Designing a minibinder against a DUF2241 domain-containing protein

The target is a DUF2241 domain-containing protein from Alphaproteobacteria. Its site is a largely helical surface, which a 91-residue minibinder meets with one face of a beta sheet. Nothing here is measured: both structures and outcomes are computed predictions.

Target sequence: MSQRAHTAHEMISGMSPEPMDGTYVFVTTTDTELATVLTENALALYRETEGISLIIPVSVAAEAGFAVDQPMRCITLNVYSALDGVGLTAAVATELAAVGIPCNMVAAYNHDHVFVPETLLERALASLQVLQSRAQQGC

Starting binder sequence: GISKSDIEVEFEKDEVTIEFENFGAEVTIEVERDGEYSSGDYVDFKDKDGNSYYAEIEVEYKYDKYDDDYYTDVTVYVVVNGKIKVFNFVN

The two are predicted to dock like this:
Amino acid sequence: MSQRAHTAHEMISGMSPEPMDGTYVFVTTTDTELATVLTENALALYRETEGISLIIPVSVAAEAGFAVDQPMRCITLNVYSALDGVGLTAAVATELAAVGIPCNMVAAYNHDHVFVPETLLERALASLQVLQSRAQQGC
Amino acid sequence: GISKSDIEVEFEKDEVTIEFENFGAEVTIEVERDGEYSSGDYVDFKDKDGNSYYAEIEVEYKYDKYDDDYYTDVTVYVVVNGKIKVFNFVN
Repeated sequence: MSQRAHTAHEMISGMSPEPMDGTYVFVTTTDTELATVLTENALALYRETEGISLIIPVSVAAEAGFAVDQPMRCITLNVYSALDGVGLTAAVATELAAVGIPCNMVAAYNHDHVFVPETLLERALASLQVLQSRAQQGC
Repeated sequence: GISKSDIEVEFEKDEVTIEFENFGAEVTIEVERDGEYSSGDYVDFKDKDGNSYYAEIEVEYKYDKYDDDYYTDVTVYVVVNGKIKVFNFVN
């Protein structure tokens, strides 16, 4: 049984941020054959007007000749959030911005995932724990 | 570890200062006392053993209708080693 959280309060209170193993980079290419090869190891792919953008492991990116000077870590928000729910993304982005952390979110079918600079992972996790704690206290 | 006695809060007219005693860290947050107000800040610090602490502070200047007066509510969230403690100070 999975009950989805529909309100910002429900989603934030239950979101339990967890770091994913691995370090990733955001890349883009107009080379469709390269993009096909990279998809095997990609966490995400988005087709943009400018090309095909992917989130791939640092090692895969380096081997393919991409710049790897902005390594990112992924934090999974362990709550089943409704796609029509309101406020989780806004609350997370607002919190991280207030403490100086760049935030790139990917909404997947089961969970939202937050990508932050590798060097700021521990602050991001701590800040999200504060956000969750604040919501659980009824504020 | 950290306890409430490690945290000193100084309430002044236009600001609140939060000191983390023996950690060498402090935060000063400006408070505007013209109606209800809220603000916050954060600080990172370490203890002598090198454990990393993250503190996030929320300052609220609020009206209590029962006392017909304002009060300042300071909440300090401290995270260390993946565990959170919450401390409250009121003036």

Below, residues numbered 95 or higher belong to the target, and all others to the binder. The site has small nonpolar residues (A98, V99, A126, V130) among charged ones (E95, R123, R134). The starting binder covers it with Y42, Y54, Y77, V79 and I84, while D44 forms a salt bridge with R123, and E56 and E58 pair with R134.

Trial 1. Is E56L+V79K predicted to outperform the starting design in binding the target? Prediction: No, it falls far short. E56 had paired with R134, and V79 had rested against A126. A lysine probably suits that nonpolar spot poorly, but the variant has no reliable placement on the target, so its contacts cannot be read.

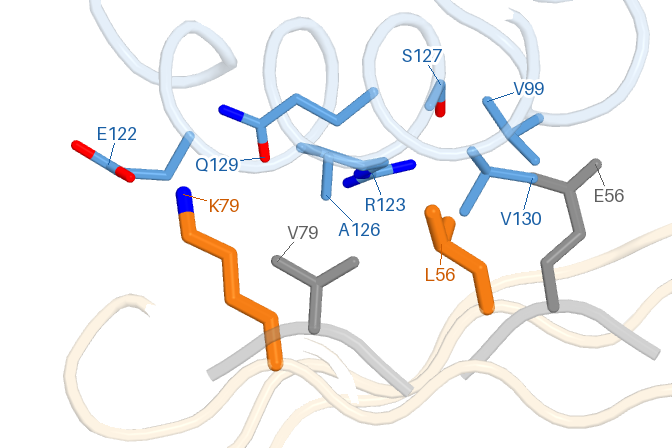
E56L+V79K near target A126 and V130, with old side chains gray, new ones orange and target residues blue. The close-ups each come from a single predicted structure, whose polar contacts are dashed; only those that persist from model to model count as bonds in the text.

Trial 2. Is Y77L+V79L expected to help binding, hinder it, or neither? Prediction: A large hindrance. No dependable complex emerges. Leucine lacks the ring and hydroxyl with which Y77 covered V130, S133 and R134 and hydrogen-bonded to Q137, though extra bulk at 79 may also matter.

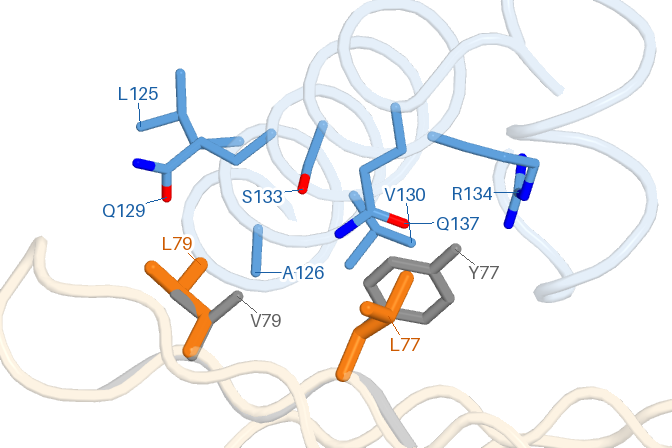
Y77L+V79L, laid onto the earlier design's pose, near target A126, V130 and R134.

Trial 3. Which is modelled to bind more tightly, Y42R+E56R or the starting design? Prediction: The starting design, by far. The variant's position is uncertain. Y42 had touched R123 and E56 had paired with R134, so the new arginines may be repelled by the target's own.

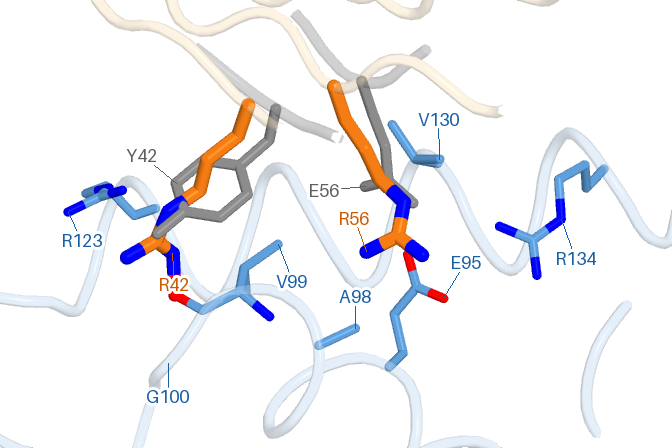
Y42R+E56R near target E95, V99, R123 and R134.

Trial 4. Does E58Y+V86I beat the starting design in predicted binding? Prediction: Yes, and both substitutions are kept. Y58 replaces a salt bridge to R134 with packing and a hydrogen bond, while the longer I86 reaches Q137, which valine only grazed. E56 leaves R134 and hydrogen-bonds to S127, and Y54 loses V130. The added packing plausibly outweighs the losses, but neither substitution is tested alone.

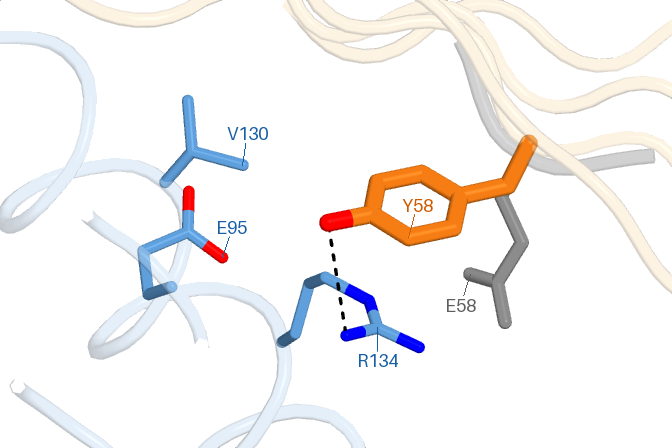
E58Y near target E95, V130 and R134.

Trial 5. What is the computed verdict on Y54W+E56Y+Y77F: help, hindrance or neither? Prediction: A severe hindrance. W54 and F77 touch more of the target than their predecessors, yet the hydrogen bonds from 56 to S127 and from 77 to Q137 vanish, and Y58 loses its hold on R134. Wider aromatic coverage seems a poor exchange for these specific contacts.

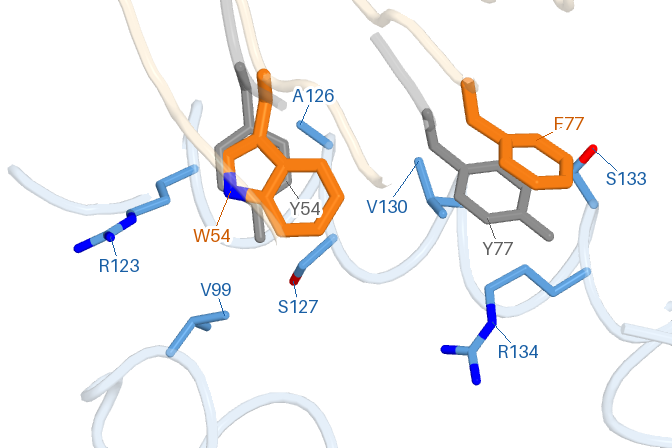
Y54W+Y77F near target V99, R123, V130 and R134.

Trial 6. Between G40M and the best design so far, which has the stronger predicted binding? Prediction: G40M, which is carried forward. Glycine made no lasting contact, and methionine only brushes A98 and V99, too little to explain the gain fully. It may begin to cover this nonpolar patch, or steady the strand, since glycine favors sheets poorly.

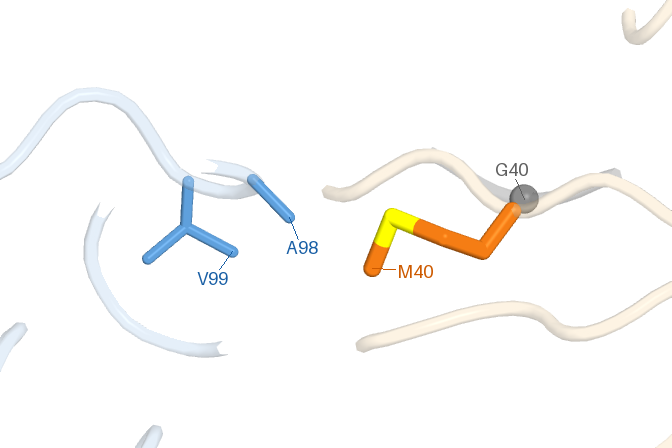
G40M beside target A98 and V99.

Trial 7. Is Y54M+G82N expected to bind better than the best design so far? Prediction: No, it underperforms. M54 keeps R123 and A126 but trades S127 for E122, and new contacts from Y42, A55 and E56 to R123 do not compensate. N82 preserves glycine's backbone hydrogen bond to Q129, so the missing ring is the likelier cause.

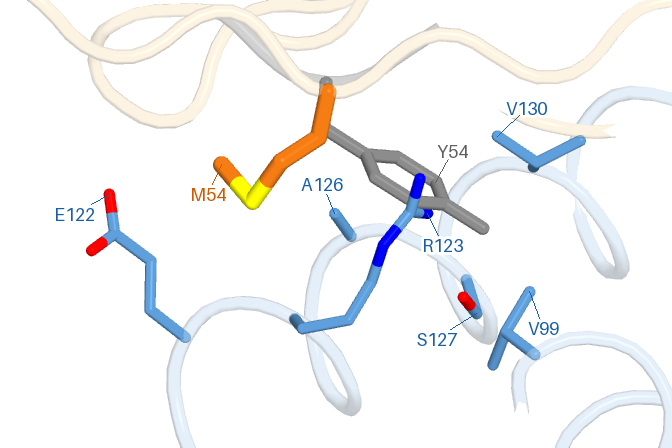
Y54M near target E122, R123, A126 and S127.

Trial 8. Does I84V help modelled binding, hinder it, or neither? Prediction: Neither, really, and I84 stays. The shorter valine still meets Q129 but no longer reaches V130, and the G82 backbone bond to Q129 disappears. Both contacts appear dispensable here.

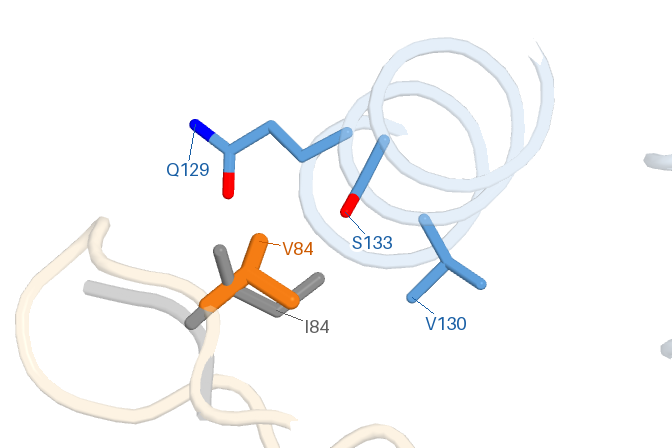
I84V near target Q129, V130 and S133.

Trial 9. Which is predicted to hold the target more tightly, A55V+E56Q+V80Q or the best design so far? Prediction: Neither; they look equivalent, so nothing is kept. Q56 replaces an acid lying near the acidic E95 with an amide that hydrogen-bonds to it. M40 gains A98 and Y77 bonds to R134, but I86 loses Q137, perhaps offsetting these gains. Positions 55 and 80 remain out of steady contact.

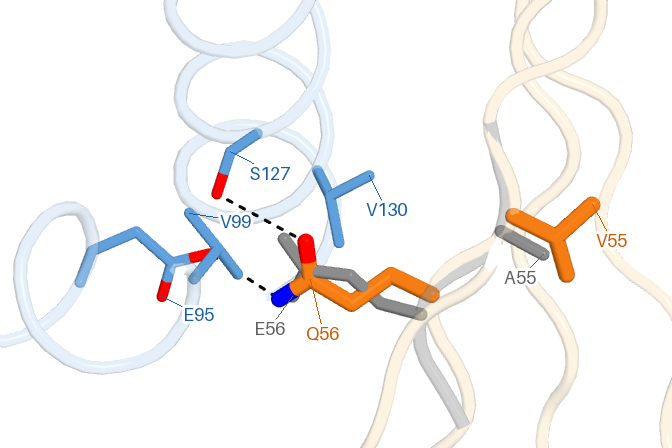
A55V+E56Q with target E95, S127 and V130.

Trial 10. Does E56Q+G82Q outperform the best design so far in computed binding? Prediction: No, it is on par and is set aside. Q56 again bonds to E95, and M40 and Y42 gain packing while I86 slips from Q137. Q82 retains the bond to Q129, which uses only its backbone.

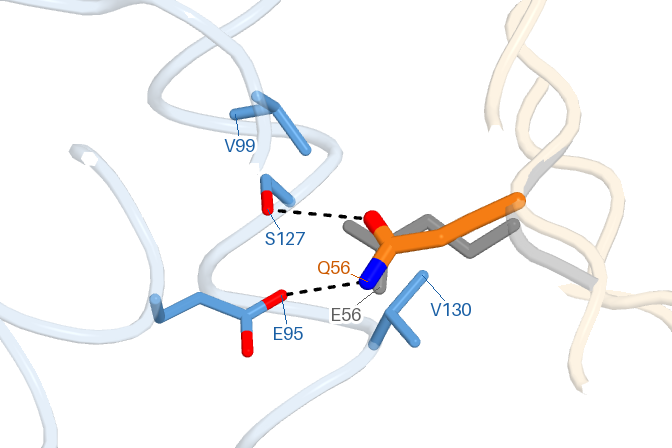
E56Q near target E95, S127 and V130.

Trial 11. Is Y42S+Y54F+Y77L a predicted help, a hindrance, or neither? Prediction: A major hindrance. The binder finds no convincing position. Y42 had lain on V99 and bonded to its backbone, Y54 had covered R123, A126 and S127, and Y77 had spanned V130 and R134. Losing two rings and a further hydroxyl probably removes too much, though the blame cannot be divided.

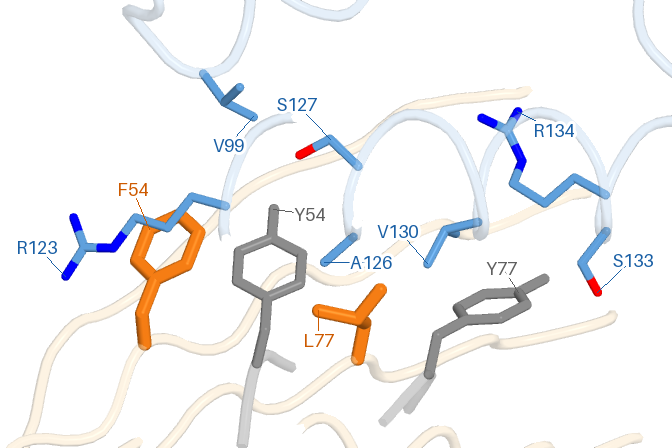
Y54F+Y77L near target R123, A126, V130 and R134.

Trial 12. Compare Y77F+V79G with the best design so far: which is expected to bind more tightly? Prediction: The best design so far, by a wide margin. F77 preserves tyrosine's packing, whereas G79 gives up A126, G82 loses Q129 and I84 loses V130. This suggests a gap or a loosened strand at 79, without excluding a role for the hydroxyl at 77.

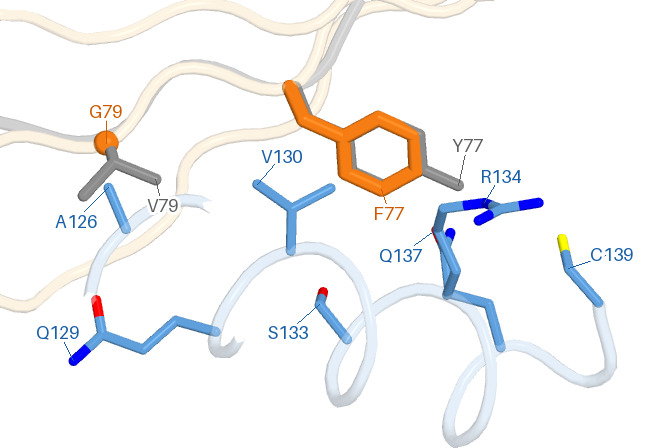
Y77F+V79G near target A126, Q129, V130 and R134.

Trial 13. Is I84H modelled to bind better than the best design so far? Prediction: No, it does worse. Isoleucine lay against Q129 and V130, while histidine instead touches S133 and hydrogen-bonds to it. Since valine loses V130 harmlessly, the cost more likely comes from leaving Q129 or from replacing a branched nonpolar side chain with a polar ring.

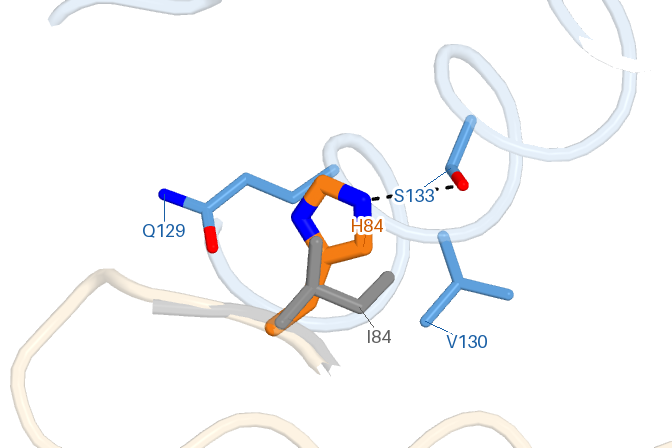
I84H near target Q129, V130 and S133.

Trial 14. Does S52Q raise predicted binding, lower it, or neither? Prediction: Neither, and S52 remains. Serine and glutamine both lack a steady target contact, which probably explains the indifference.

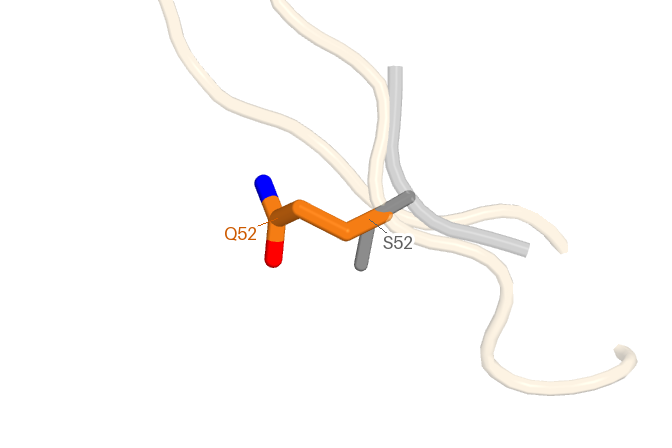
S52Q, with no target residue close enough to be drawn.

Trial 15. Which has the tighter computed binding, Y42R+D44M+K83R or the best design so far? Prediction: The best design so far, by a long way. R42 still touches V99 but loses tyrosine's bond to its backbone, and M44 meets R123 without aspartate's salt bridge. R83 drops a faint contact with Q129, and E56 loses S127. Removing an acid while adding a positive charge near R123 is a plausible cause.

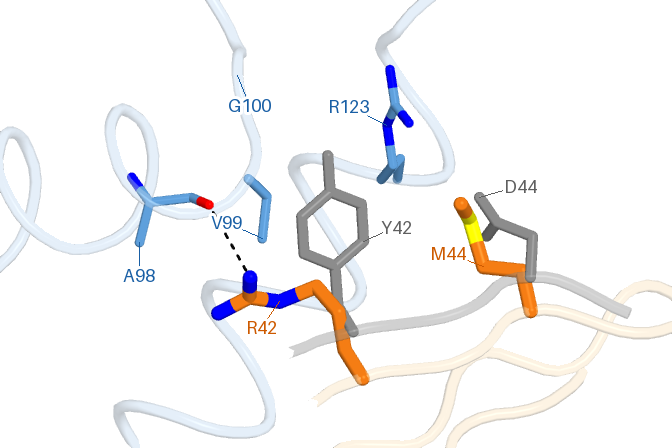
Y42R+D44M near target V99 and R123.

Trial 16. Is Y54Q predicted to surpass the best design so far? Prediction: No, it falls behind. Like methionine earlier, glutamine trades S127 for E122 while Y42, A55 and E56 gain contacts with R123. I86 also loses Q137. This single substitution shows that tyrosine matters here, probably because its broad ring fits across R123, A126 and S127 better than a flexible chain.

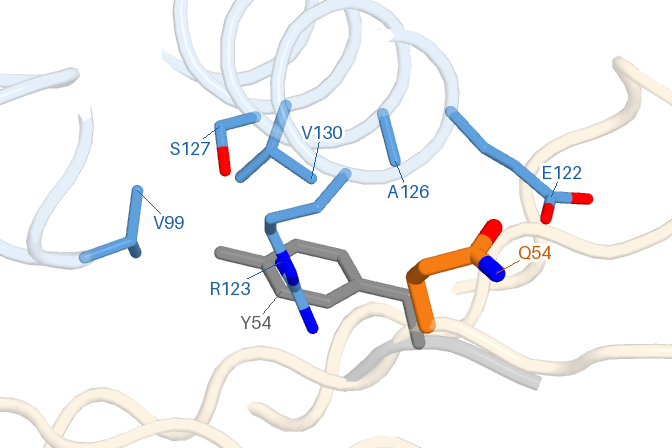
Y54Q near target E122, R123, A126 and S127.

Trial 17. What is the expected effect of Y58E+I84L+I86V: help, hindrance or neither? Prediction: A hindrance. Positions 58 and 86 revert to their starting residues, and all three new side chains merely graze the target where the old ones lay against R134, Q129, V130 and Q137. E56 regains R134 but loses S127. Looser packing along this helix probably accounts for the decline.

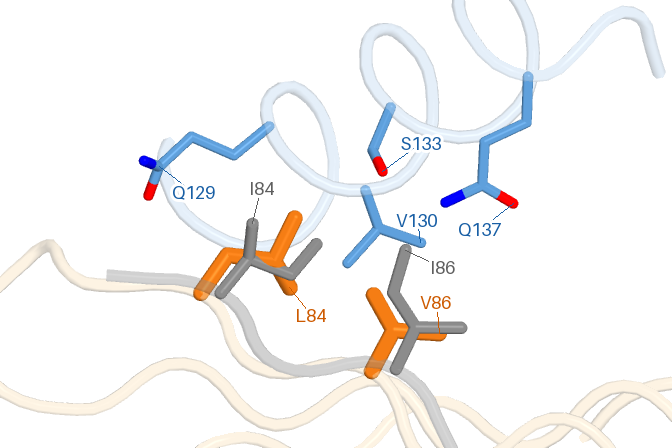
I84L+I86V near target Q129, V130, S133 and Q137.

Trial 18. Which is modelled to bind more tightly, K4E+D44E+E56Q or the best design so far? Prediction: The variant, and all three substitutions are kept. The longer E44 adds packing to its salt bridge with R123, Y42 gains packing and a hydrogen bond there, and M40 settles on A98. Q56 bonds to E95 where glutamate faced a like charge, while position 4 has no steady contact before or after. Earlier E56Q variants only tie, which hints at D44E or the combination, but no substitution is isolated.

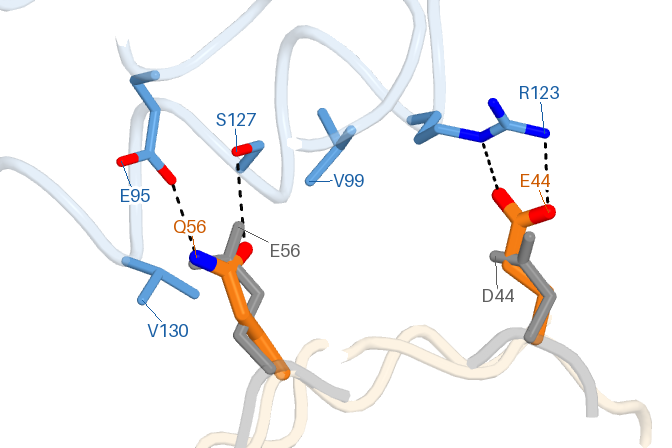
D44E+E56Q near target E95, R123 and S127.

Trial 19. Does E44Y+I86L outperform the best design so far in predicted binding? Prediction: No, it does far worse. Y44 touches R123 but cannot form glutamate's salt bridge, Y42 loses R123, and M40 loses A98. Closer contact from L86 to Q137 and gains by Y54, Y58 and Y77 fail to compensate. As with D44M, the missing acid is the leading suspect.

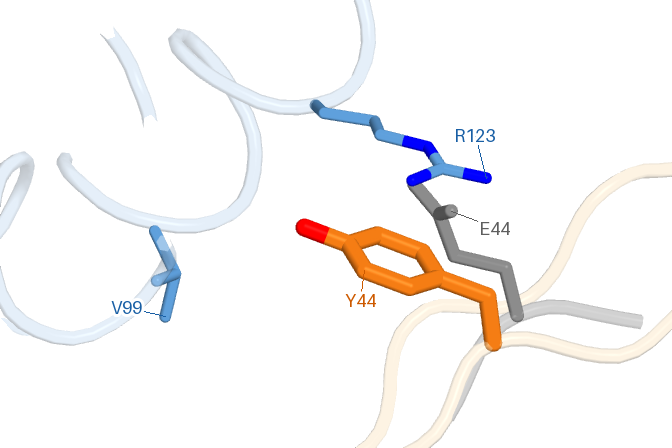
E44Y beside target V99 and R123.

The best design overall comes from trial 18 and carries K4E+G40M+D44E+E56Q+E58Y+V86I. It is predicted to bind far better than the start, with a confidently modelled interface.

Final binder sequence: GISESDIEVEFEKDEVTIEFENFGAEVTIEVERDGEYSSMDYVEFKDKDGNSYYAQIYVEYKYDKYDDDYYTDVTVYVVVNGKIKIFNFVN

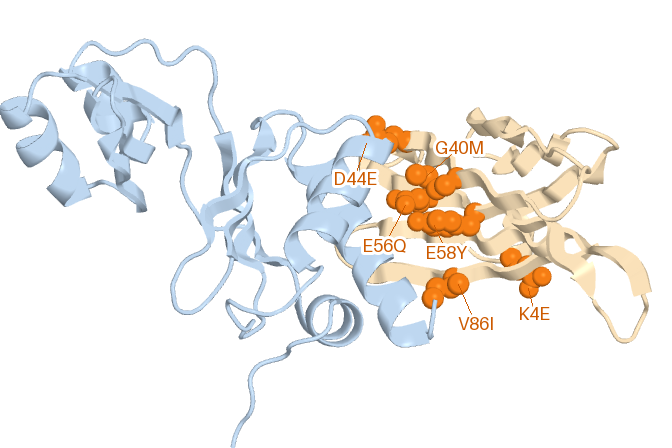
The final complex, with the target pale blue, the binder pale orange and side chains that differ from the start as orange spheres.

Against this target, the predictions favor a sheet bearing tyrosines: Y42 on V99 and R123, Y54 across R123, A126 and S127, Y77 on V130 and R134, and Y58 on R134. Around them they favor nonpolar side chains, with methionine at 40 near A98, valine at 79 on A126, and isoleucine or valine at 84. Isoleucine at 86 is retained, although its final contact is faint. The preferred polar partners are an acid at 44 for R123, glutamate in the best design, and, less certainly, glutamine at 56 for E95 and S127.

The predictions argue against flexible replacements for Y54 and histidine at 84. On the evidence of combined substitutions, they also disfavor arginine at 42, losing the acid at 44, bulky or positive residues at 56, and replacing Y77 or V79. Extra contacts alone are a poor guide: each side chain needs to suit the shape and charge of the patch it faces.